# Substitutions in an antibody Fv modelled against a Nocardioides Asp23/Gls24 protein

The target, an Asp23/Gls24 family envelope stress response protein from Nocardioides: MSSPPSSPTTPADAAGSEPADRVAAAVLAVAGVDGLHGGAHGEVATYLPGRRVVGVRLRDPGCAVHVVLAWGVPIAGTAELVRRAVNGLVAGPVDVTIEDVSPPTVPAGPAS

The starting antibody Fv: VH: QITLKESGPTLVKPTQTLTLTCTVSGFSLTSYEVHWIRQPPGKALEWLGVIRRNGNQQYNAAFMSRLTITKDNSKNQVVLTMNNMDPVDTATYYCARILRGSTAFGYWGQGTLVTVSS VL: DIQMTQSPSSLSASVGDRVTITCKASQDISNMLAWYQQKPGKAPKLLIYDASSRATGVPDRFSGSGYGTDFTFTISSLQPEDIATYFCQQLALYPFTFGQGTKLEIK

This is the structural model for those sequences.
Amino acid sequence: MSSPPSSPTTPADAAGSEPADRVAAAVLAVAGVDGLHGGAHGEVATYLPGRRVVGVRLRDPGCAVHVVLAWGVPIAGTAELVRRAVNGLVAGPVDVTIEDVSPPTVPAGPAS
Amino acid sequence: QITLKESGPTLVKPTQTLTLTCTVSGFSLTSYEVHWIRQPPGKALEWLGVIRRNGNQQYNAAFMSRLTITKDNSKNQVVLTMNNMDPVDTATYYCARILRGSTAFGYWGQGTLVTVSS
Amino acid sequence: DIQMTQSPSSLSASVGDRVTITCKASQDISNMLAWYQQKPGKAPKLLIYDASSRATGVPDRFSGSGYGTDFTFTISSLQPEDIATYFCQQLALYPFTFGQGTKLEIK
Repeated sequence: MSSPPSSPTTPADAAGSEPADRVAAAVLAVAGVDGLHGGAHGEVATYLPGRRVVGVRLRDPGCAVHVVLAWGVPIAGTAELVRRAVNGLVAGPVDVTIEDVSPPTVPAGPAS
Repeated sequence: QITLKESGPTLVKPTQTLTLTCTVSGFSLTSYEVHWIRQPPGKALEWLGVIRRNGNQQYNAAFMSRLTITKDNSKNQVVLTMNNMDPVDTATYYCARILRGSTAFGYWGQGTLVTVSS
Repeated sequence: DIQMTQSPSSLSASVGDRVTITCKASQDISNMLAWYQQKPGKAPKLLIYDASSRATGVPDRFSGSGYGTDFTFTISSLQPEDIATYFCQQLALYPFTFGQGTKLEIK
């Protein structure tokens, strides 16, 4: 279950939650987002005691998020929805990077 | 030609577990996710959930405690399991796929009516 | 969850009439809204996606407009085969949510 119960206004999810966790939950709630991505070398994350939040890098100010989108979704529109969702949680500029669109499976040729 | 078809029991007793299978053709489950949606008679559609490509599930919180969605990519099957059925769960159950380029549902199965009664 | 409020709940009109149905989202969903037609015993059929784009094969008498929270669906000249229930759906956030529907009847 990767979907958060709701937005940051849901007290149970916000209790004890780090800002990076709230950002990750908001990103995963956007329709068409398949997951968060740590970058080509695993470099995009927020490091916390004993764990890390992959695909979220908090800045001062702002935030960078790296995502994987489901195949066939509107790429630009989905990225904009991600930016809006994160912008409700963090002050400053939000950079959204699409690392992958899952899949593609290489389609068979037109005649197959 | 993209098709989806729901199959499974049409009558379930209260407290029993419902299992429905969506069989797809014309696309690969490694490419597109399949969503489950239901419609109680005379009422609005309710989105139940989706299994993501990586195997993680996204469920409507209203159902998540009793809902499981799994898939078998090689069999072109997506399976809905819902525990502890109640008469209010009587509905037509649909599987659906998004339209390429949108998150709107361009392709629907014909639906299967599941009646929950003692 | 984003609540979708659709109006009217039912509507009676004559062939040739212009029909308008509205849908209001409880929060800004940009243009991320679809309209479906559903006839008795059938699955929904997608008519409009992204607020105003017609799906393939949908006659041009069906149109949609809106942005943000307020959306409108129009049938410019009602035909006998348009008897159905019409639903909106927000496309922005999980869980996907639908309007309660507008049952359209022809006088």

Every gain, loss or tie described here was computed rather than measured, as was every structure. Binder residues carry H: or L: for the heavy or light chain, and target residues carry no prefix. Numbering is sequential along each chain.

The site comprised Leu28 to Asp34, a stretch running from Val68 through the Trp71 loop to helical Arg84, and the area around Ser102. Initially, H:Gly101, L:Ala92 and L:Tyr94 made backbone-to-backbone hydrogen bonds with Gly72, Ala31 and Ala29, respectively. H:Tyr32 lay against Trp71, and L:Asp28 formed a salt bridge with Arg84. Each candidate was built on, and compared with, the best design so far, called the baseline.

## H:S102Y/L:S30N

I'd call H:S102Y/L:S30N a loser for predicted binding. H:Ser102 had grazed Gly72 and Pro74, and L:Ser30 had grazed Arg84. With both serines enlarged, the Fv could not be placed reliably, so the cause stayed unclear.

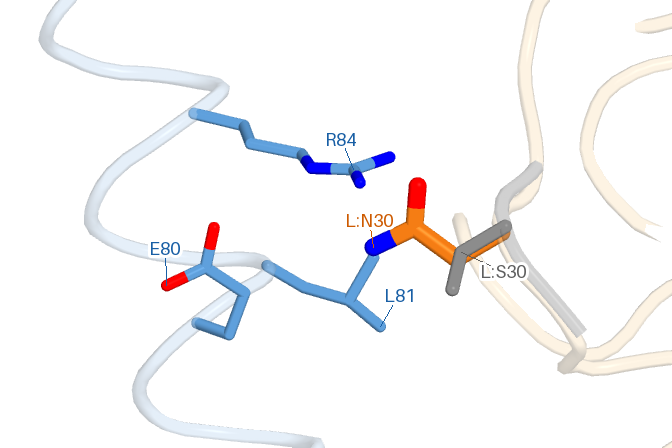
L:S30N overlaid on the earlier pose near Glu80, Leu81 and Arg84, with the old side chain gray, the new one orange and target residues blue. Throughout, dashed lines are the polar contacts of just the one model drawn; the description keeps to bonds found in a majority of the models.

## H:G101Y/H:T103I

The H:G101Y/H:T103I variant showed reduced predicted binding. In CDR-H3, the glycine had bonded to Gly72 while the threonine rested on Ala31 and Val73. Added bulk may have crowded this loop, but no dependable pose emerged to confirm that.

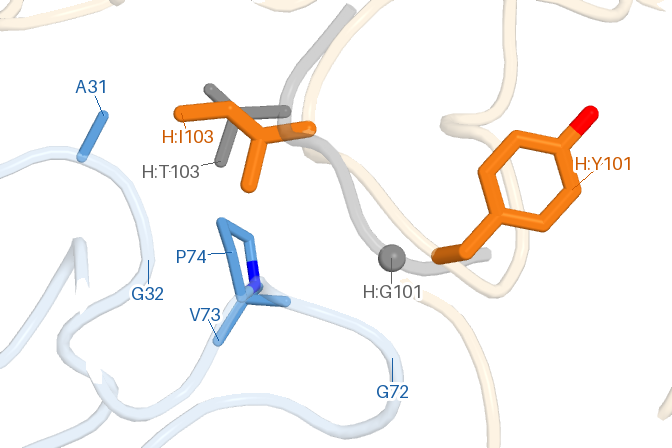
H:G101Y/H:T103I overlaid on the earlier pose beside Ala31, Gly72 and Val73.

## H:R53L

Adding H:R53L was expected to weaken binding. This CDR-H2 arginine had leaned on the target's Ser102, and the leucine variant's placement was uncertain. A shorter, nonpolar side chain probably suited these polar surroundings poorly.

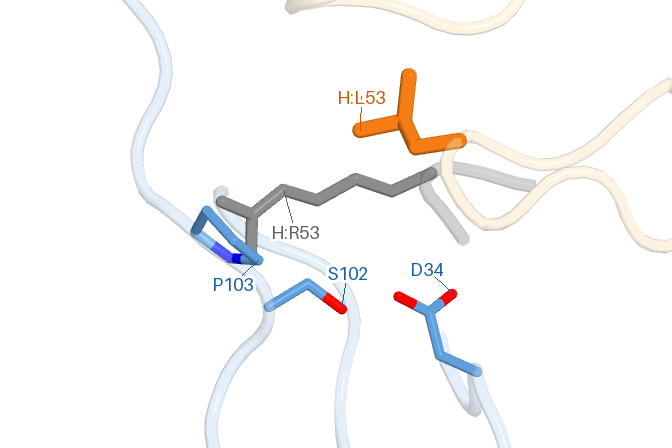
H:R53L near the target's Asp34, Ser102 and Pro103.

## H:Y59F/H:G101A

H:Y59F/H:G101A came out a loser for computed binding. H:Tyr59 had made no lasting target contact, so the bonded glycine seemed the likelier sensitive position. With paired substitutions and no trustworthy pose, that remained a guess.

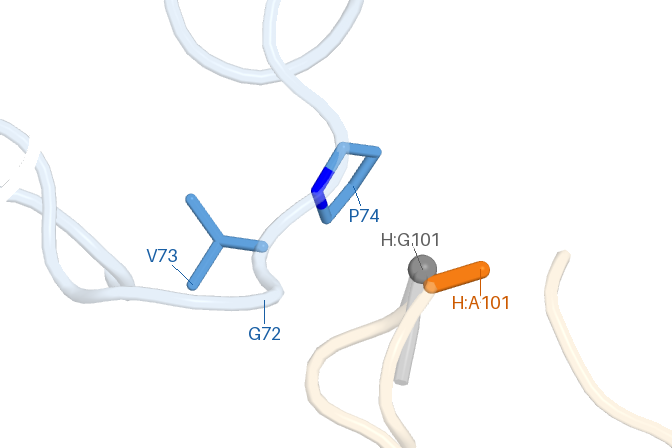
H:G101A overlaid on the earlier pose beside Gly72, Val73 and Pro74.

## H:G101L

The H:G101L variant showed weaker modelled binding. Its pose was also unresolved, but this candidate isolated the glycine. Lacking a side chain, glycine permits close approaches and unusual backbone angles, either of which may have supported the bond to Gly72. The starting design remained the baseline.

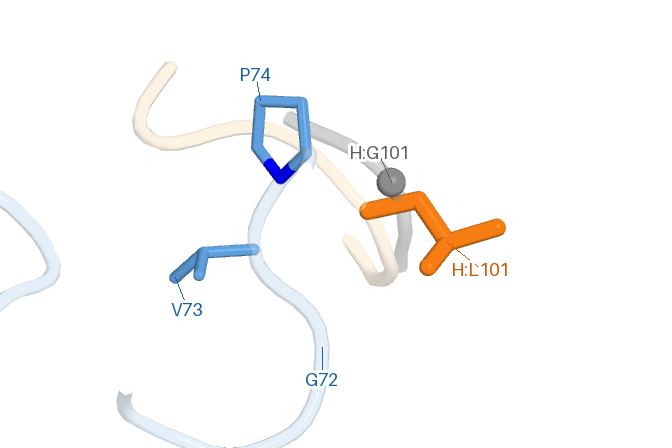
H:G101L beside Gly72, Val73 and Pro74.

## H:R100Y/L:M32Y

Adding H:R100Y/L:M32Y was predicted to tighten binding, and both were carried forward. Where H:Arg100 had only brushed Gly72, tyrosine lay against Trp71 and Gly72. In CDR-L1, L:Tyr32 kept methionine's contacts with Gly77 and Leu81 and added a hydrogen bond to the Gly77 backbone, although L:Tyr67 lost its bond to Arg84. Tyrosine offers both a flat face and a hydroxyl to exposed backbone, so either substitution could have helped.

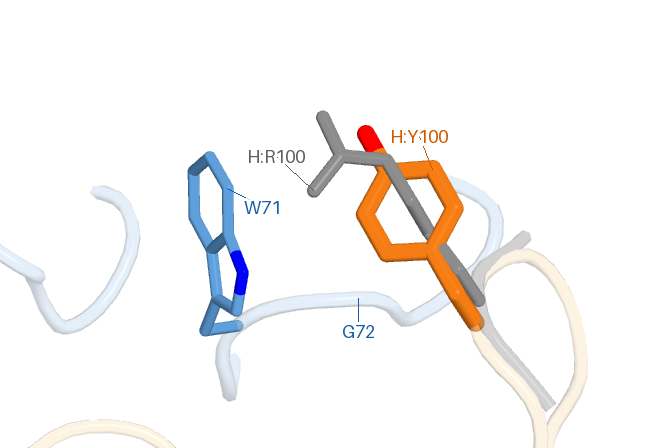
H:R100Y beside Trp71 and Gly72.

## H:Y32W/H:Q57T

I'd call H:Y32W/H:Q57T a winner for predicted binding, and it became the baseline. In CDR-H1, tryptophan met Trp71 as tyrosine had, while neither H:Gln57 nor H:Thr57 engaged the target steadily. H:Arg52 lost its bond to the Asp34 backbone, and H:Thr103 its contact with Val73. The larger ring may have covered Trp71 better, but the contacts did not clearly explain the gain.

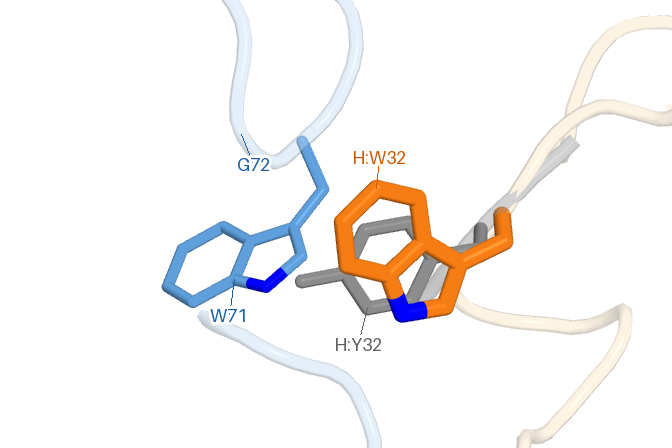
H:Y32W beside Trp71 and Gly72.

## H:Q58A/H:Y100G

The H:Q58A/H:Y100G variant showed greatly reduced predicted binding. H:Gly100 hardly reached Gly72, where tyrosine had packed, and H:Ala58 gave up glutamine's faint contacts with Leu28 and Ala29. H:Thr103 regained Val73. Removing the ring and loosening CDR-H3 seemed the likelier cause, though it was not tested alone.

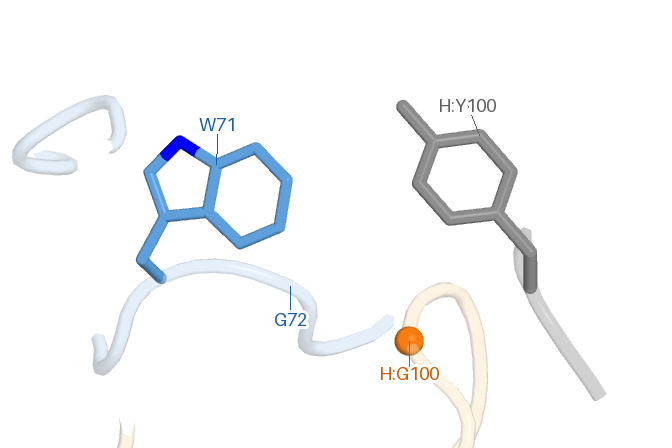
H:Y100G beside Trp71 and Gly72.

## H:R52H/L:Y32T

Introducing H:R52H/L:Y32T was expected to make binding weaker. Histidine bonded to Asp34 but lacked arginine's bonds to the Leu28 and Val33 backbone. L:Thr32 kept Leu81 and lost Gly77. Both shorter side chains probably lacked reach, and bonds gained from H:Gln58 to Leu28 and from L:Tyr67 to Arg84 did not compensate.

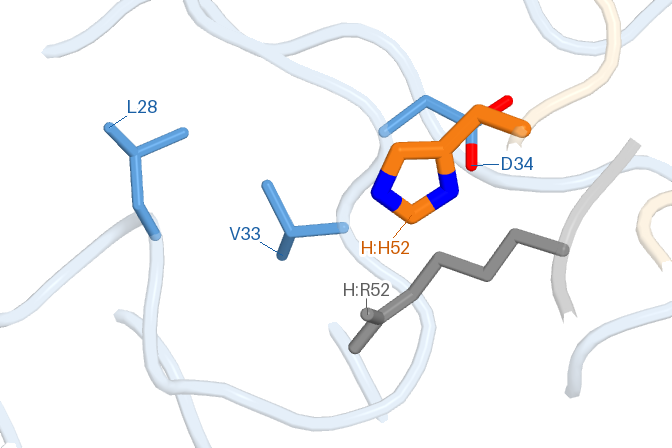
H:R52H near Leu28, Val33 and Asp34.

## L:L91N

L:L91N was a winner for computed binding and joined the baseline. Leucine and asparagine alike only skimmed Ala31, so target contacts did not explain the result. The polar side chain may have suited the local structure of CDR-L3 better.

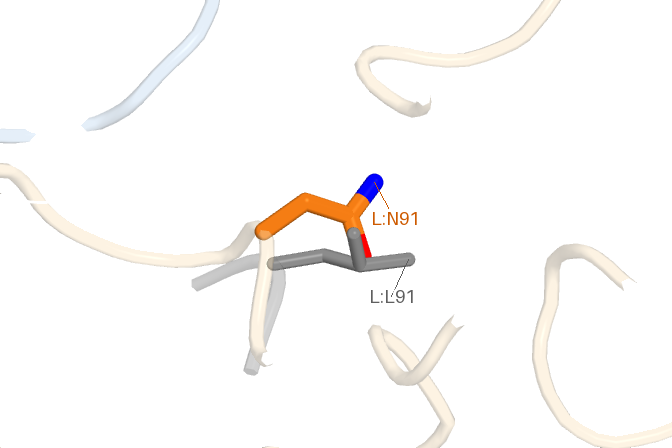
L:L91N, with no target residue near enough to be drawn.

## H:T103Y/L:Y94Q

The H:T103Y/L:Y94Q variant showed much weaker modelled binding. H:Tyr103 added Gly32 to threonine's contacts with Ala31 and Val73, while L:Gln94 kept the backbone bond to Ala29 but lost Ala31. The pose shifted, and L:Tyr32 lost a bond to the Thr78 backbone present in the baseline. Bulk on one side of Ala31 and a missing ring on another may have spoiled the fit.

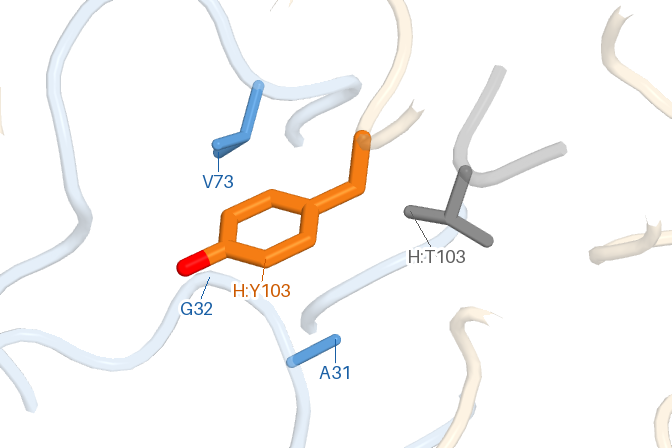
H:T103Y beside Ala31, Gly32 and Val73.

## H:R53Q/L:Y32W

Adding H:R53Q/L:Y32W was predicted to weaken binding sharply. In this baseline, H:Arg53 formed a salt bridge with Asp34 and bonded to the target backbone at Leu69 and Ser102. Glutamine engaged only Ser102. L:Trp32 spread over Pro74, Gly77, Thr78 and Leu81 but lacked tyrosine's bonds to the Gly77 and Thr78 backbone. Broader packing apparently could not replace the lost polar interactions.

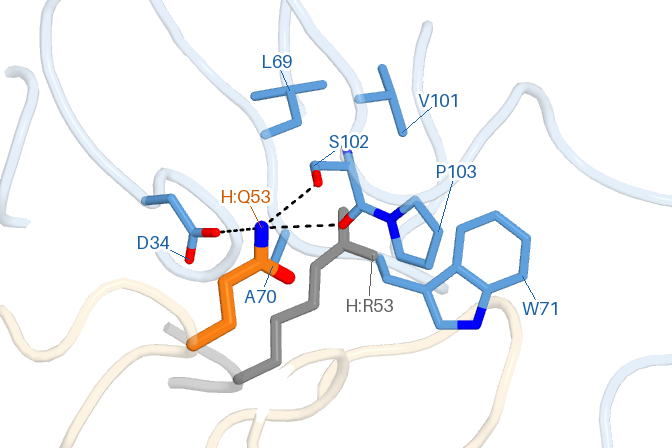
H:R53Q near the target's Asp34, Leu69, Ala70 and Ser102.

## H:I98H/L:A92M

I'd call H:I98H/L:A92M a winner for predicted binding, and both were kept. In CDR-H3, isoleucine had scarcely met Val73, whereas histidine settled against Gly72, as did H:Trp32. L:Met92 preserved alanine's backbone bond to Ala31 and extended its packing from Leu81 to Arg84. Either substitution may have filled spare space, outweighing the loss of the bond from L:Tyr32 to Thr78.

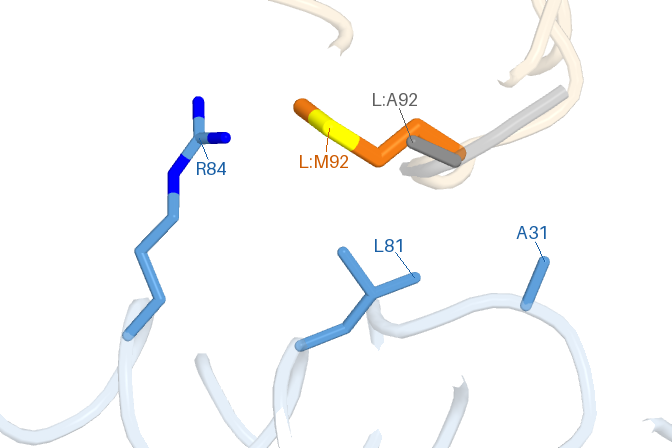
L:A92M near Ala31, Leu81 and Arg84.

## H:E33G/L:F96V

The H:E33G/L:F96V variant showed essentially unchanged predicted binding, so the baseline stood. Glycine removed a negative charge near the acidic Asp34, while valine gave up phenylalanine's contact with Ala31. Relieved repulsion may have offset lost packing, or neither change mattered much.

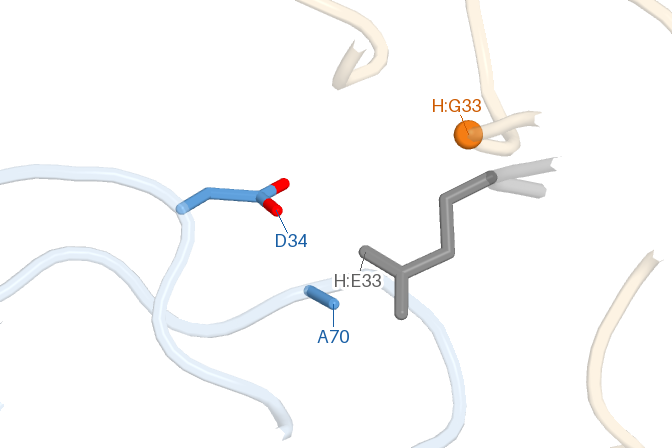
H:E33G near Asp34 and Ala70.

## H:G101A/L:Y94F

Introducing H:G101A/L:Y94F was expected to loosen binding. The backbone bonds to Gly72 and Ala29 survived, and phenylalanine covered Ala29 and Ala31 as tyrosine had, so the contacts offered no explanation. The result fitted the earlier preference for H:Gly101, although the missing hydroxyl could also have mattered.

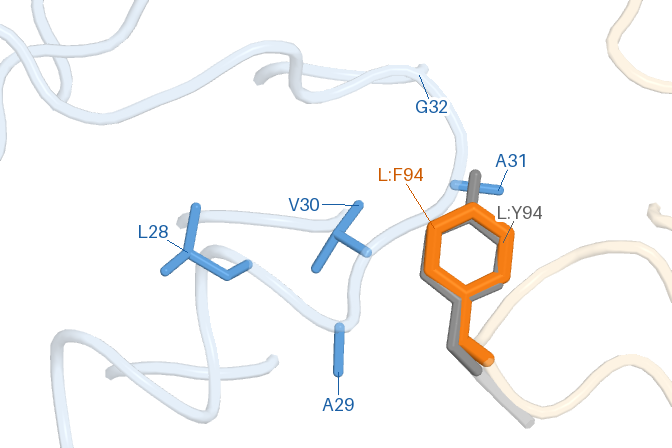
L:Y94F beside Ala29, Val30 and Ala31.

## H:T103D/L:F96T

H:T103D/L:F96T lost heavily in computed binding. H:Asp103 kept Ala31 but lost Val73, and L:Thr96 lacked phenylalanine's contact with Ala31. Since removing that ring had been tolerated alongside H:E33G, placing a charge against a nonpolar patch seemed the stronger suspect, though neither substitution was isolated.

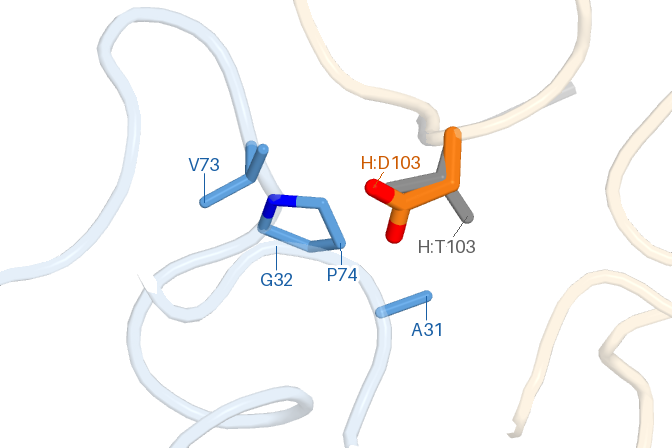
H:T103D beside Ala31, Gly32, Val73 and Pro74.

## H:S31K/H:S102R

The H:S31K/H:S102R variant showed reduced modelled binding. H:Lys31 made fuller contact with Trp71 than serine had, while H:Arg102, like serine, only grazed Gly72 and Pro74. Meanwhile H:Trp32 lost Gly72 and L:Tyr32 lost its bond to Gly77, suggesting that the long cationic side chains unsettled other contacts.

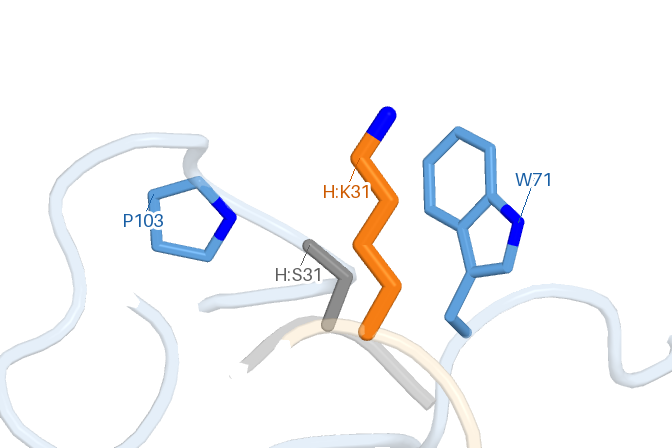
H:S31K near Trp71 and Pro103.

## The resulting design and what the target favored

The best design overall: VH: QITLKESGPTLVKPTQTLTLTCTVSGFSLTSWEVHWIRQPPGKALEWLGVIRRNGNTQYNAAFMSRLTITKDNSKNQVVLTMNNMDPVDTATYYCARHLYGSTAFGYWGQGTLVTVSS VL: DIQMTQSPSSLSASVGDRVTITCKASQDISNYLAWYQQKPGKAPKLLIYDASSRATGVPDRFSGSGYGTDFTFTISSLQPEDIATYFCQQNMLYPFTFGQGTKLEIK

It combined H:Y32W/H:Q57T/H:I98H/H:R100Y with L:M32Y/L:L91N/L:A92M. Its predicted binding was far better than that of the start, and its interface was modelled with confidence.

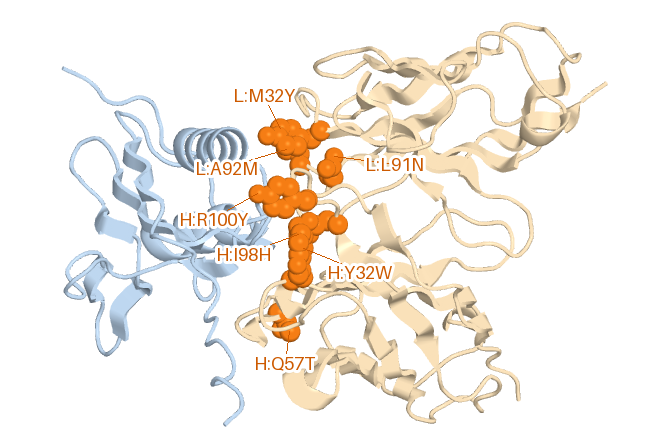
The final complex, with the target pale blue, the binder pale orange and side chains that differ from the start as orange spheres.

The predictions favored a binder that paired with exposed target backbone, through H:Gly101 to Gly72, L:Met92 to Ala31 and L:Tyr94 to Ala29. Around those bonds they favored rings: H:Trp32, H:His98 and H:Tyr100 over the Trp71–Gly72 loop, L:Tyr94 against Ala31, and L:Tyr32, which both packed on the helix and bonded to Gly77. Near Asp34 they preferred long, positive hydrogen-bond donors, H:Arg52 and H:Arg53. Small, uncharged H:Thr103 suited Ala31 and Val73, and L:Asn91 outperformed leucine for reasons the contacts left open.

The predictions argued against enlarging H:Gly101 or H:Ser102, shortening either arginine, replacing H:Tyr100 with glycine, exchanging L:Tyr32 for a residue that lost the bond to Gly77, and putting bulk or charge in place of H:Thr103. Most of these preferences came from paired substitutions, and only H:R53L, H:G101L and L:L91N were assessed alone.